Fitting a nanobody to a tyrosine-rich site on a Fusarium protein

A surface that mixes tyrosine rings, exposed backbone and charged side chains asks several things of a binder at once. The rings offer shapes to pack against, the backbone offers hydrogen bonds at particular angles, and the charges need partners that make up for displaced water. That is the problem posed by this site on a RanBP2-type domain-containing protein from Fusarium.

The target sequence, which may be one domain of the protein: MSEMEGVVATQAVVAMDITEPDPHESRDENKPAFDIKKPKPTIQIRDNLLYWKCNQTLHDGSVCGSYNELDFKQCKDCKSRRGIGDDGTDAYGTKIAKIVFVNNKNGEELWQYASEE

The starting nanobody: QVQLQESGGGLEQPGGSLRLSCATSGVISSRSPRGWYRQAPGKQRELVATFIRISRIRYADFVEGRFTISRDNAKNTVYLQMNGLRPEDTAVYYCHAVLLDRELNKFIFYWGQGTQVTVSS

Computed backbone of the complex, before any changes:
């Protein structure tokens, strides 16, 4: 089972490779897993990233949409674990980031912010 | 429910000072935004200063270092110290808070009744 959220590429991308260390570092270089026009994905939690919105699709085909405090990685309503595709919001509910990758070994999340700080 | 009550407005001369207070009744997280907006006649309500979270503050550009927001968590009160007042600071000043209501899954905006600040030349 592939643990990469996007399509695994064969080229290395410096600073973006959070998978297990690979001596070749060349995988994924030609296929960015994120919107290249936005800031590079990061593990950094900005001061204004306070909530996350669960985008889990429920049994009836609807999207959960629940807002959750950032410190809690399980959605209060649908109980899904926070993951790729969930949005980060500021204190007003404005989407300011999205999870684009989760490291399956240590649970580290890469957030891509909508704009530079 | 959360209620906000402003006080401290009044009439001042240019260059003068006022200190606004906003007492909060009800339960509100220190992580919730709390701050001040203002509205002059015929204009849209605009941000003045706000806590974004525990210690992070955002000021509007027009403040230019003249105003300082602070709080006393024990009194559940937020303050706006206004120095160097100018006629263009004349407005109704509103205390504001934003909370995520978990039962409604909505961000709820709370406003006080407002306090008038008038700066005459």
């Amino acid at each position: 089972m592939s643990e990469m959220e996007g399509v695994v590429a064969t080229q290395a991308v410096v600073a973006m490779d959070i998978t297990e260390p690979d001596p070749h570092e060349s995988r994924d270089e030609n296929k960015p897993a994120f919107d290249i026009k936005k800031p590079k994905p990061t593990i950094q939690i900005r001061d204004n990233l306070l909530y996350w919105k669960c985008n889990q699709t429920l049994h009836d085909g609807s999207v959960c949409g629940s807002y959750n405090e950032l410190d809690f990685k399980q959605c209060k309503d649908c109980k899904s674990r926070r993951g790729i595709g969930d949005d980060g919001t500021d204190a007003y509910g404005t989407k300011i980031a999205k999870i684009v990758f989760v490291n399956n070994k240590n649970g580290e999340e890469l957030w891509q912010y909508a704009s530079e700080e | 429910q959360v209620q906000l009550q402003e006080s401290g407005g009044g009439l001042e001369q240019p260059g003068g000072s006022l200190r606004l207070s906003c007492a909060t009744s009800g339960v509100i997280s220190s992580r919730s935004p709390r701050g001040w907006y203002r509205q002059a006649p015929g204009k849209q309500r605009e941000l003045v200063a706000t806590f974004i979270r525990i210690s992070r503050i955002r000021y509007a550009d027009f403040v230019e270092g003249r105003f300082t927001i602070s709080r006393d968590n024990a009194k559940n009160t937020v303050y706006l110290q206004m120095n160097g007042l100018r006629p263009e600071d004349t407005a109704v000043y509103y205390c504001h808070a934003v909370l995520l209501d978990r039962e409604l899954n909505k961000f709820i905006f709370y406003w006080g009744q407002g306090t008038q600040v008038t700066v005459s030349s």

Residues are numbered sequentially along each chain, not by an antibody scheme. Every structure here is predicted, and every outcome is computed from those structures rather than measured.

At the start, the nanobody's CDR3 loop lies against the target's tyrosines: Tyr51 and Tyr67 on strands, and Tyr92 in a loop. CDR1 and CDR2 reach the target's acidic residues with arginines. Each candidate carries one or two swaps in the nanobody and is compared with the template, meaning the best design so far.

The first candidate has arginine in place of Pro33 in CDR1 and isoleucine in place of Val98 in CDR3, and it ranks far worse. In the template, both original residues rest against the target's Tyr92, and the proline also meets Ala91. The candidate has no reliable modelled pose. Larger side chains may crowd this spot, though either swap could be responsible.

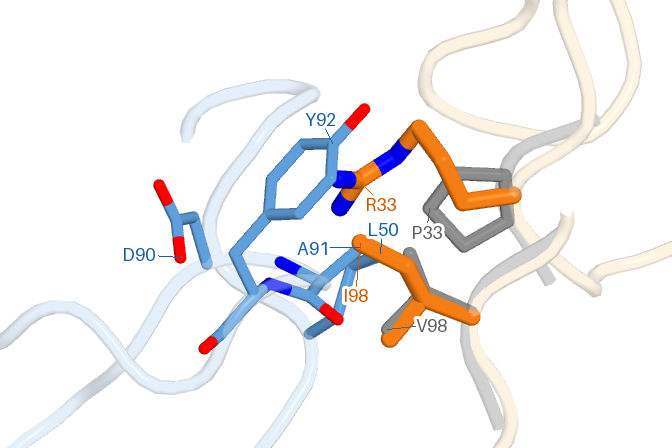
Arginine in place of Pro33 and isoleucine in place of Val98, overlaid on the template's pose, with old side chains gray, new ones orange and the target's Leu50, Asp90, Ala91 and Tyr92 blue. Each close-up shows one of several predicted models, with close polar atoms joined by dashes; some don't hold up in repeat predictions, and the text doesn't count them.

Valine in place of Leu100, in CDR3, brings a large predicted loss. The leucine sits against the target's Tyr51 and Tyr67, and with valine the complex becomes uncertain. Both side chains are hydrophobic, but valine is shorter and branches closer to the backbone, so it probably cannot reach the rings as well.

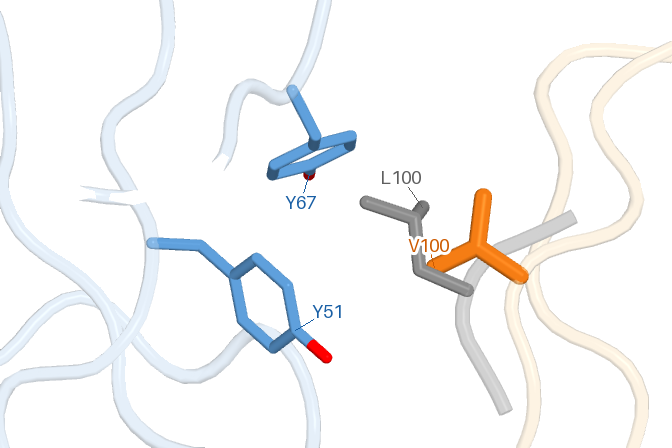
Valine in place of Leu100, overlaid on the template's pose beside the target's Tyr51 and Tyr67.

Proline in place of Arg53 in CDR2, with leucine in place of Phe107 in CDR3, is predicted to be severely damaging. The arginine lies along the target's Asp47 and Leu50, while the phenylalanine nestles among Tyr51, Tyr67, Ala91, Tyr92 and Gly93. No dependable pose emerges. Proline constrains the backbone and leucine gives up an aromatic ring, and this pairing cannot separate the two effects.

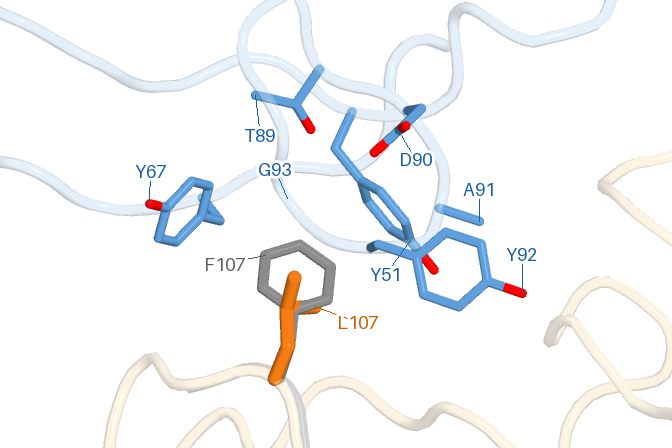
Leucine in place of Phe107, overlaid on the template's pose near the target's Tyr51, Tyr67 and Tyr92.

With methionine in place of Pro33 and serine in place of Asn105, the predicted effect is strongly negative. Asn105, in CDR3, hydrogen bonds to the backbone of the target's Gly65 and Tyr67 and rests against Ser66 and Tyr67. The candidate cannot be placed with confidence. Serine may be too short for those bonds, or methionine too flexible to stand in for proline.

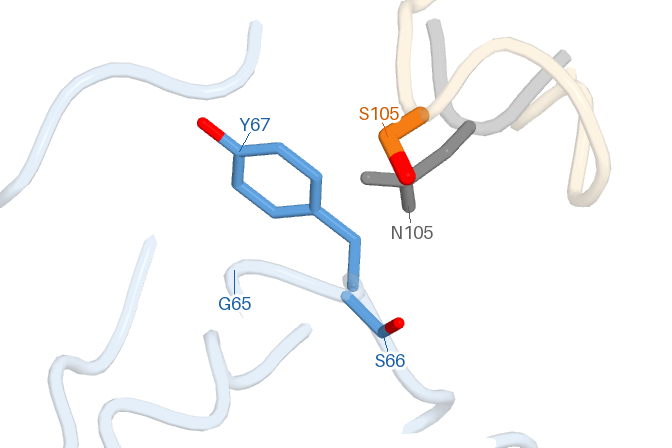
Serine in place of Asn105, with the target's Gly65, Ser66 and Tyr67.

Glutamine in place of Asn105, on its own, ranks far worse. It keeps the amide that bonds to the target's strand but carries it one carbon farther out, and the pose is no longer trustworthy. Backbone partners have little freedom to move, so the position seems to need a particular reach as well as polarity.

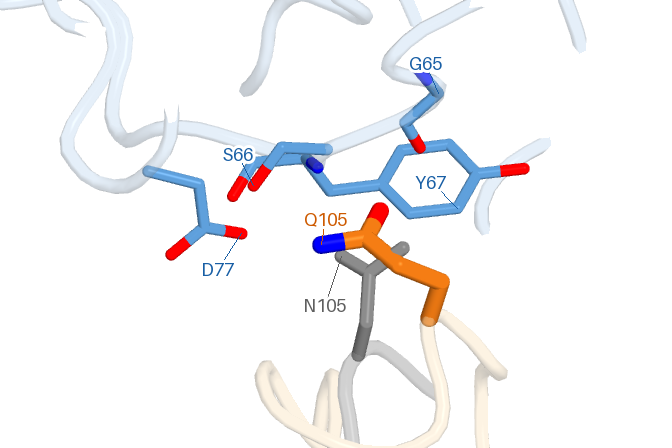
Glutamine in place of Asn105, overlaid on the template's pose by the target's Gly65, Ser66, Tyr67 and Asp77.

A large predicted loss follows from glutamate in place of Arg56 in CDR2 and tyrosine in place of Phe107. Arg56 forms a salt bridge with the target's Asp47, so glutamate would set acid against acid. Tyrosine would add a hydroxyl to a closely surrounded ring. Either could explain why the model finds no convincing arrangement.

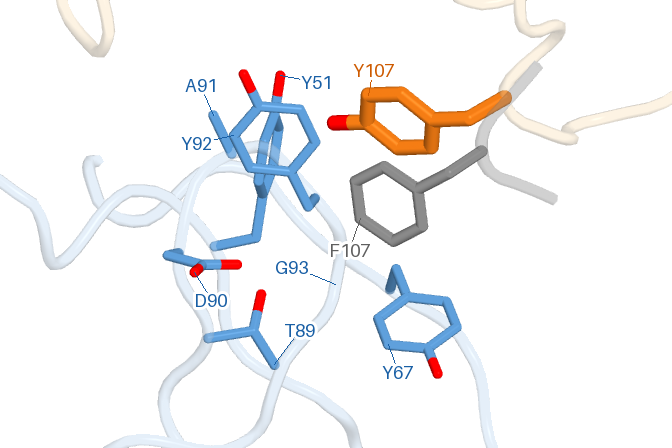
Tyrosine in place of Phe107, overlaid on the template's pose among the target's Tyr51, Tyr67 and Tyr92.

Leucine in place of His96 in CDR3, together with phenylalanine in place of Asn105, is predicted to be very damaging. The histidine only grazes the target's Tyr92, and the candidate's placement is unresolved. Phenylalanine's side chain cannot make the asparagine's hydrogen bonds, which makes it the likelier cause, though it is not tested alone.

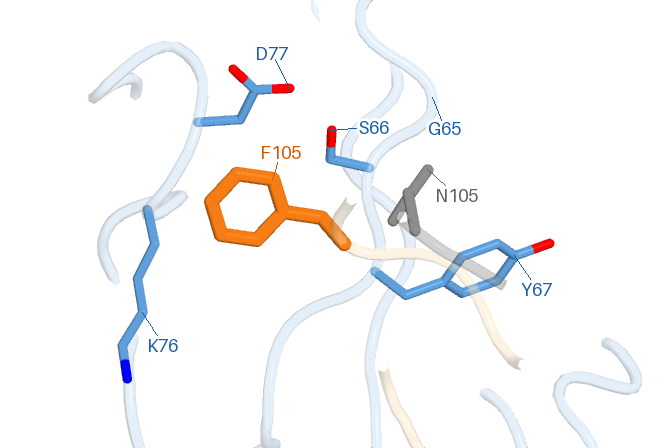
Phenylalanine in place of Asn105, near the target's Gly65, Ser66, Tyr67, Lys76 and Asp77.

Glutamate in place of Ile52, in CDR2, gives a predicted gain. The isoleucine only brushes the target's Leu50 and Ala91, whereas the glutamate lies against Tyr92. Its flexible stem may reach the ring while leaving the charged tip in water. The nanobody's Arg31 loses its salt bridge to the target's Asp71, but the candidate still becomes the template.

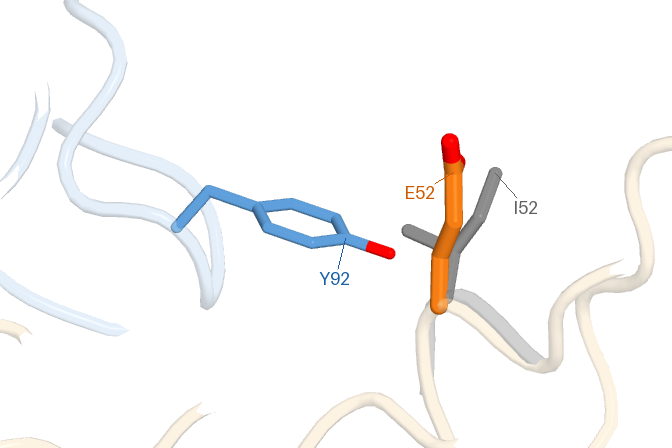
Glutamate in place of Ile52 beside the target's Tyr92, with the earlier nanobody overlaid on the new pose.

For valine in place of Phe107, the predicted effect is sharply negative. The phenylalanine's place among the target's three tyrosines is unchanged in the new template, but with valine no clear pose forms. A small branched side chain presumably leaves much of the ring's space empty.

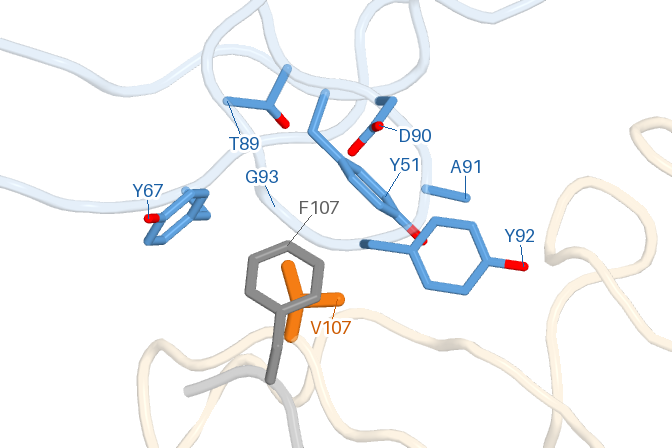
Valine in place of Phe107, with the target's Tyr51, Tyr67, Ala91, Tyr92 and Gly93.

Isoleucine in place of Pro33, paired with threonine in place of Leu104 in CDR3, ranks far worse. Leu104 has no lasting contact with the target, so suspicion falls on removing the proline from beside Ala91 and Tyr92. The modelled complex is too uncertain to confirm this, and Leu104 could matter to its own loop's shape.

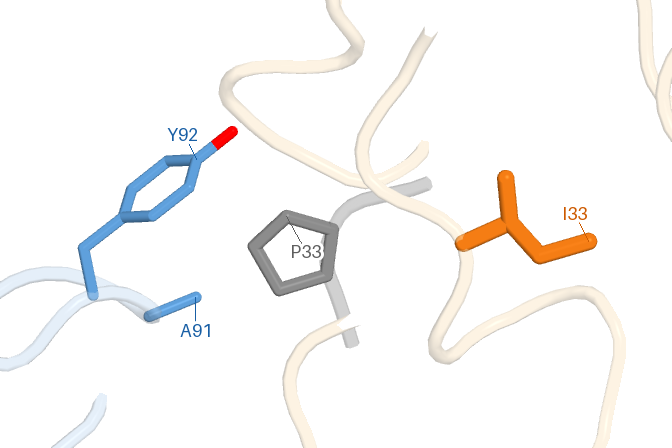
Isoleucine in place of Pro33, overlaid on the template's pose next to the target's Ala91 and Tyr92.

The candidate with valine in place of Pro33 and tryptophan in place of Phe107 shows a large predicted loss. Both positions border the target's Ala91 and Tyr92, and the model cannot settle on a pose. Tryptophan may be too bulky here, or valine may lack the rigidity proline gives CDR1.

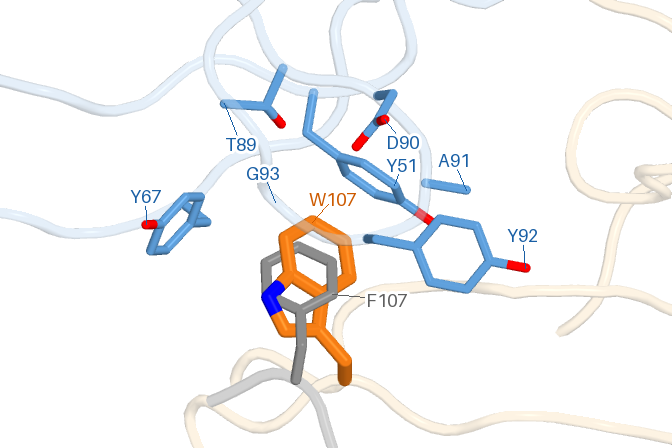
Tryptophan in place of Phe107, among the target's Tyr51, Tyr67, Ala91 and Tyr92.

Asparagine in place of Arg102, in CDR3, is predicted to be tolerated, ranking about level with the template. The arginine hydrogen bonds to the backbone of the target's Tyr67 but sits close to the like charge of Lys76. Asparagine gives up the bond, removes the repulsion and still touches Lys76, while the nanobody's Arg31 regains its bridge to the target's Asp71. These changes may roughly cancel, and the template keeps Arg102.

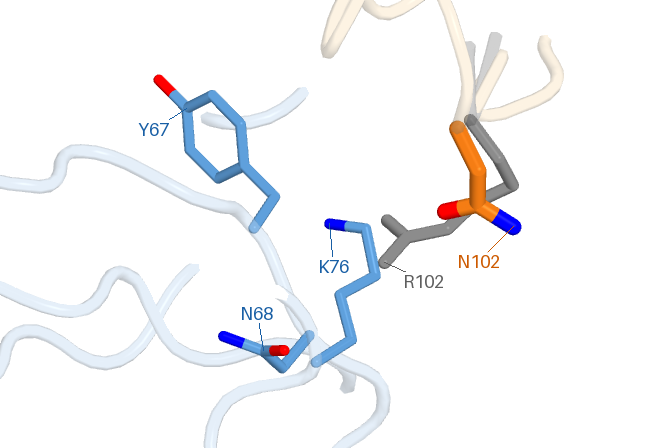
Asparagine in place of Arg102, with the target's Tyr67, Asn68 and Lys76.

Leucine in place of Phe107, this time alone, is predicted to be severely damaging. The ring's contacts with the target's tyrosines give way to an undefined pose. Hydrophobicity is apparently not enough, and the site seems to favor phenylalanine's particular size and flat shape.

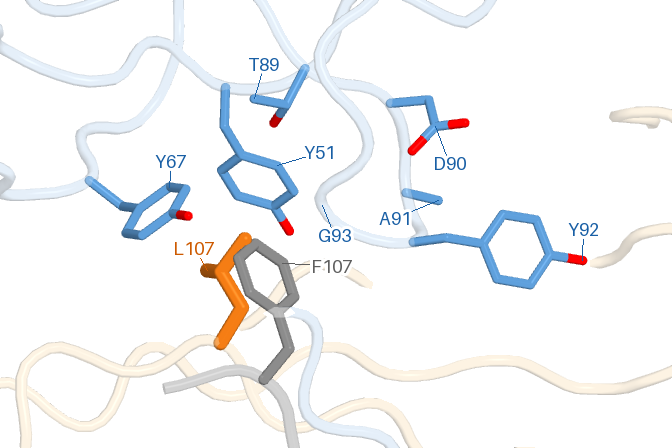
Leucine in place of Phe107, with the target's Tyr51, Tyr67, Ala91, Tyr92 and Gly93.

Phenylalanine in place of Arg31 in CDR1, combined with leucine in place of Phe107, ranks far worse. The arginine forms a salt bridge with the target's Glu69, which phenylalanine cannot do, and the candidate has no credible placement. Since the leucine does such damage alone, this says little about position 31.

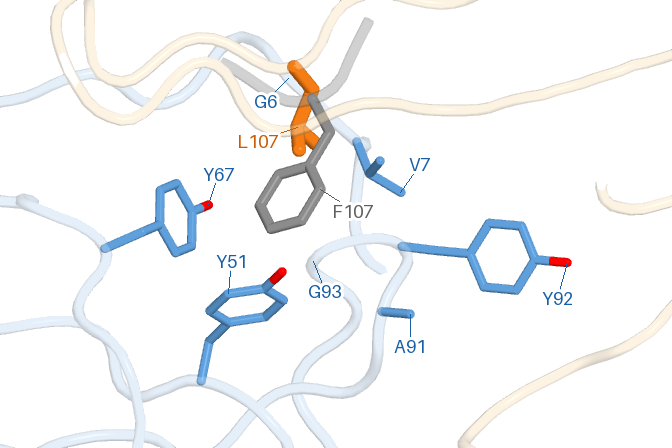
Leucine in place of Phe107, overlaid on the template's pose near the target's Tyr51, Tyr67 and Tyr92.

Asparagine in place of Arg31 and glycine in place of Arg53 produce a large predicted gain. Position 31 trades its salt bridge with the target's Glu69 for close contact with Leu50 and Tyr51. Position 53 leaves the target's Asp47 and just skims Leu50, and the nanobody's Glu52 gains a hydrogen bond to the target's Tyr92. Shedding two long side chains may let the loops sit more snugly. The credit belongs to the pair, and both enter the template.

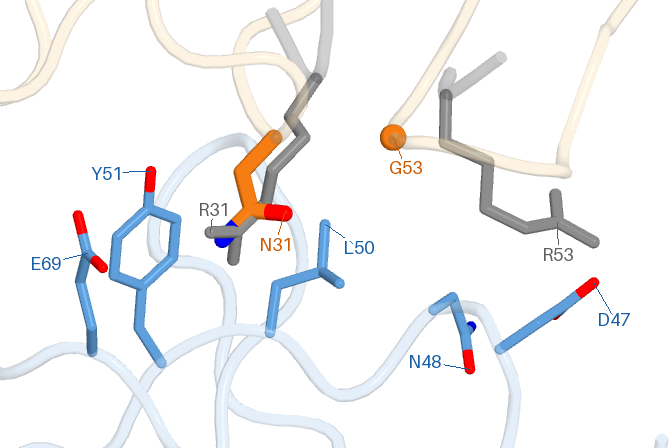
Asparagine in place of Arg31 and glycine in place of Arg53, with the target's Asp47, Asn48, Leu50, Tyr51 and Glu69.

With tyrosine in place of Arg56 and valine in place of Phe107, the predicted effect is heavily negative. Arg56 now lies against the target's Asp47 and Asn48 and keeps its salt bridge, which tyrosine cannot replace. The pose becomes unreliable, but valine has already had that effect by itself, so the tyrosine's share is unknown.

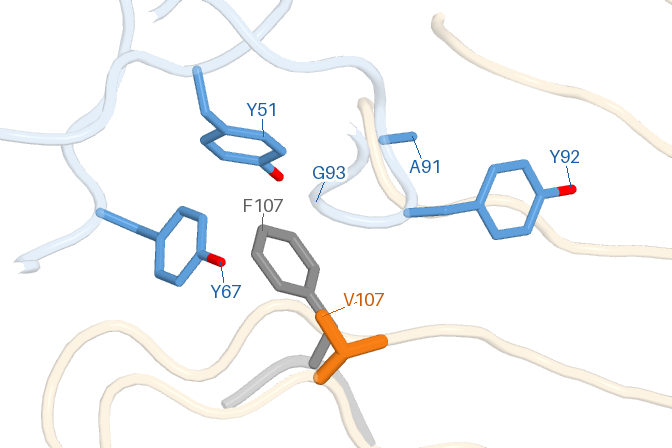
Valine in place of Phe107, beside the target's Tyr51, Tyr67, Ala91, Tyr92 and Gly93.

Lysine in place of Ser30 in CDR1, with glutamate in place of Phe109 in CDR3, is predicted to be advantageous. The serine has no regular target contact, while the lysine comes lightly against the target's Asp71, an opposite charge. The glutamate gives up the phenylalanine's contact with the target's Tyr92 and makes no stable new one. The contacts do not readily explain the gain. Both swaps carry forward into the template.

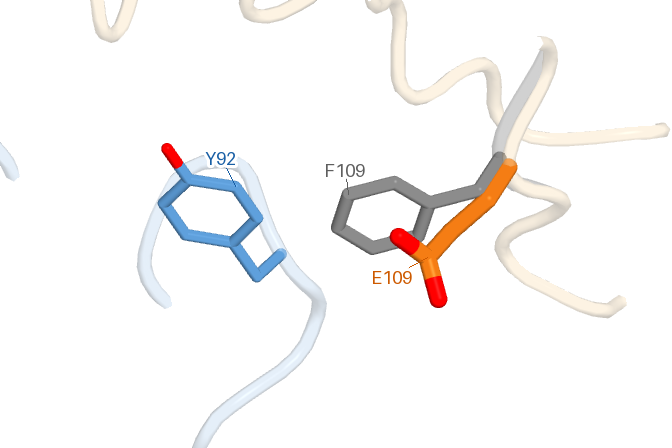
Glutamate in place of Phe109, with the target's Tyr92.

Glutamate in place of Gly53 and serine in place of Asn105 rank far worse. Here a pose survives. The glutamate meets the target's Asn48. The serine stays against the target's Ser66, bonds to Asp77 and pairs backbone to backbone with Tyr67, but the bond to Gly65 goes. Elsewhere, the nanobody's Arg102 gains a backbone hydrogen bond with the target's Lys76, while Asn31 leaves the target's Tyr51 and Arg56 loses Asp47, salt bridge included. The new bonds seemingly do not repay the losses, and neither swap can be singled out.

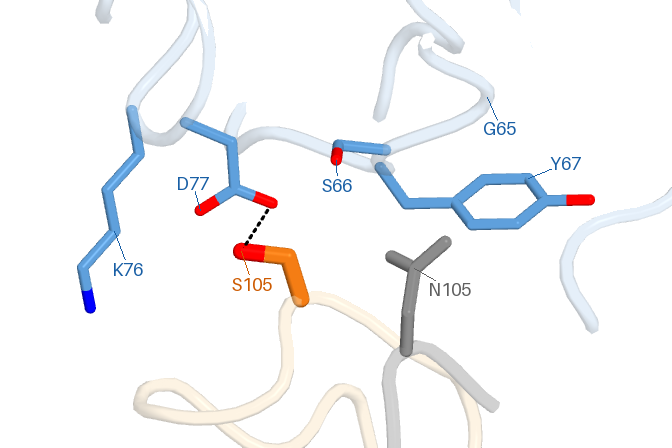
Serine in place of Asn105, with the target's Gly65, Ser66, Tyr67, Lys76 and Asp77.

Alanine in place of Ser32, in CDR1, brings a predicted loss. The serine makes no consistent target contact, and the alanine only just reaches the target's Tyr51. The nanobody's Ile54 gains backbone hydrogen bonds with the target's Asp47 and contact with Leu50. However, Asn31's contact with the target's Tyr51, Glu52's hydrogen bond and Arg56's salt bridge all disappear. The serine's hydroxyl may help hold the loops in position.

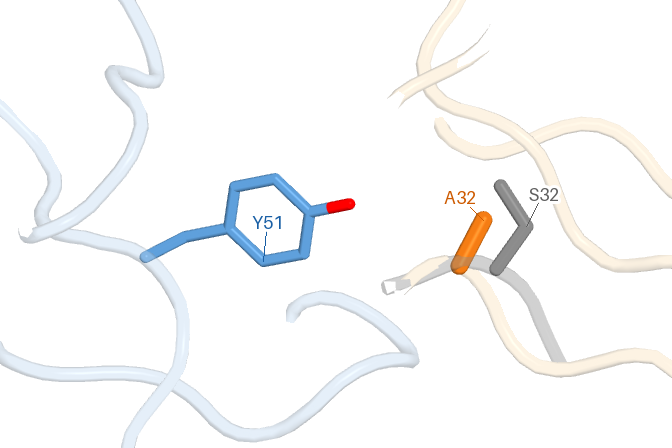
Alanine in place of Ser32, next to the target's Tyr51.

The best design overall is therefore the template carrying Lys30, Asn31, Glu52, Gly53 and Glu109. It ranks far better than the start, and its interface is predicted with confidence.

Its sequence: QVQLQESGGGLEQPGGSLRLSCATSGVISKNSPRGWYRQAPGKQRELVATFEGISRIRYADFVEGRFTISRDNAKNTVYLQMNGLRPEDTAVYYCHAVLLDRELNKFIEYWGQGTQVTVSS

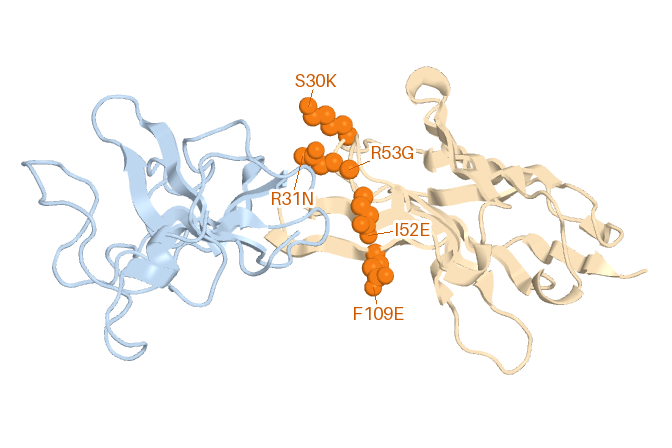
The final complex, with the target pale blue, the nanobody pale orange and the side chains that differ from the start as orange spheres.

The predictions favor a binder built around a closely fitted CDR3: phenylalanine at 107 among the target's three tyrosines, leucine at 100 against Tyr51 and Tyr67, and asparagine at 105 bonding to the backbone of Gly65 and Tyr67. Smaller aliphatic side chains at 100 or 107, or a longer amide at 105, are predicted to be very damaging even alone. The nanobody's Pro33 and Val98 beside the target's Tyr92, and its Arg56 opposite the target's Asp47, also look worth keeping, though they are only ever changed in pairs.

Around that core, the predictions favor glutamate at 52 against the target's Tyr92, and the compact pairing of asparagine at 31 and glycine at 53 over two arginines. Lysine at 30 and glutamate at 109 are favored together, and position 102 accepts arginine or asparagine. Serine is preferred to alanine at 32, so a residue with no contact of its own is not necessarily free to change.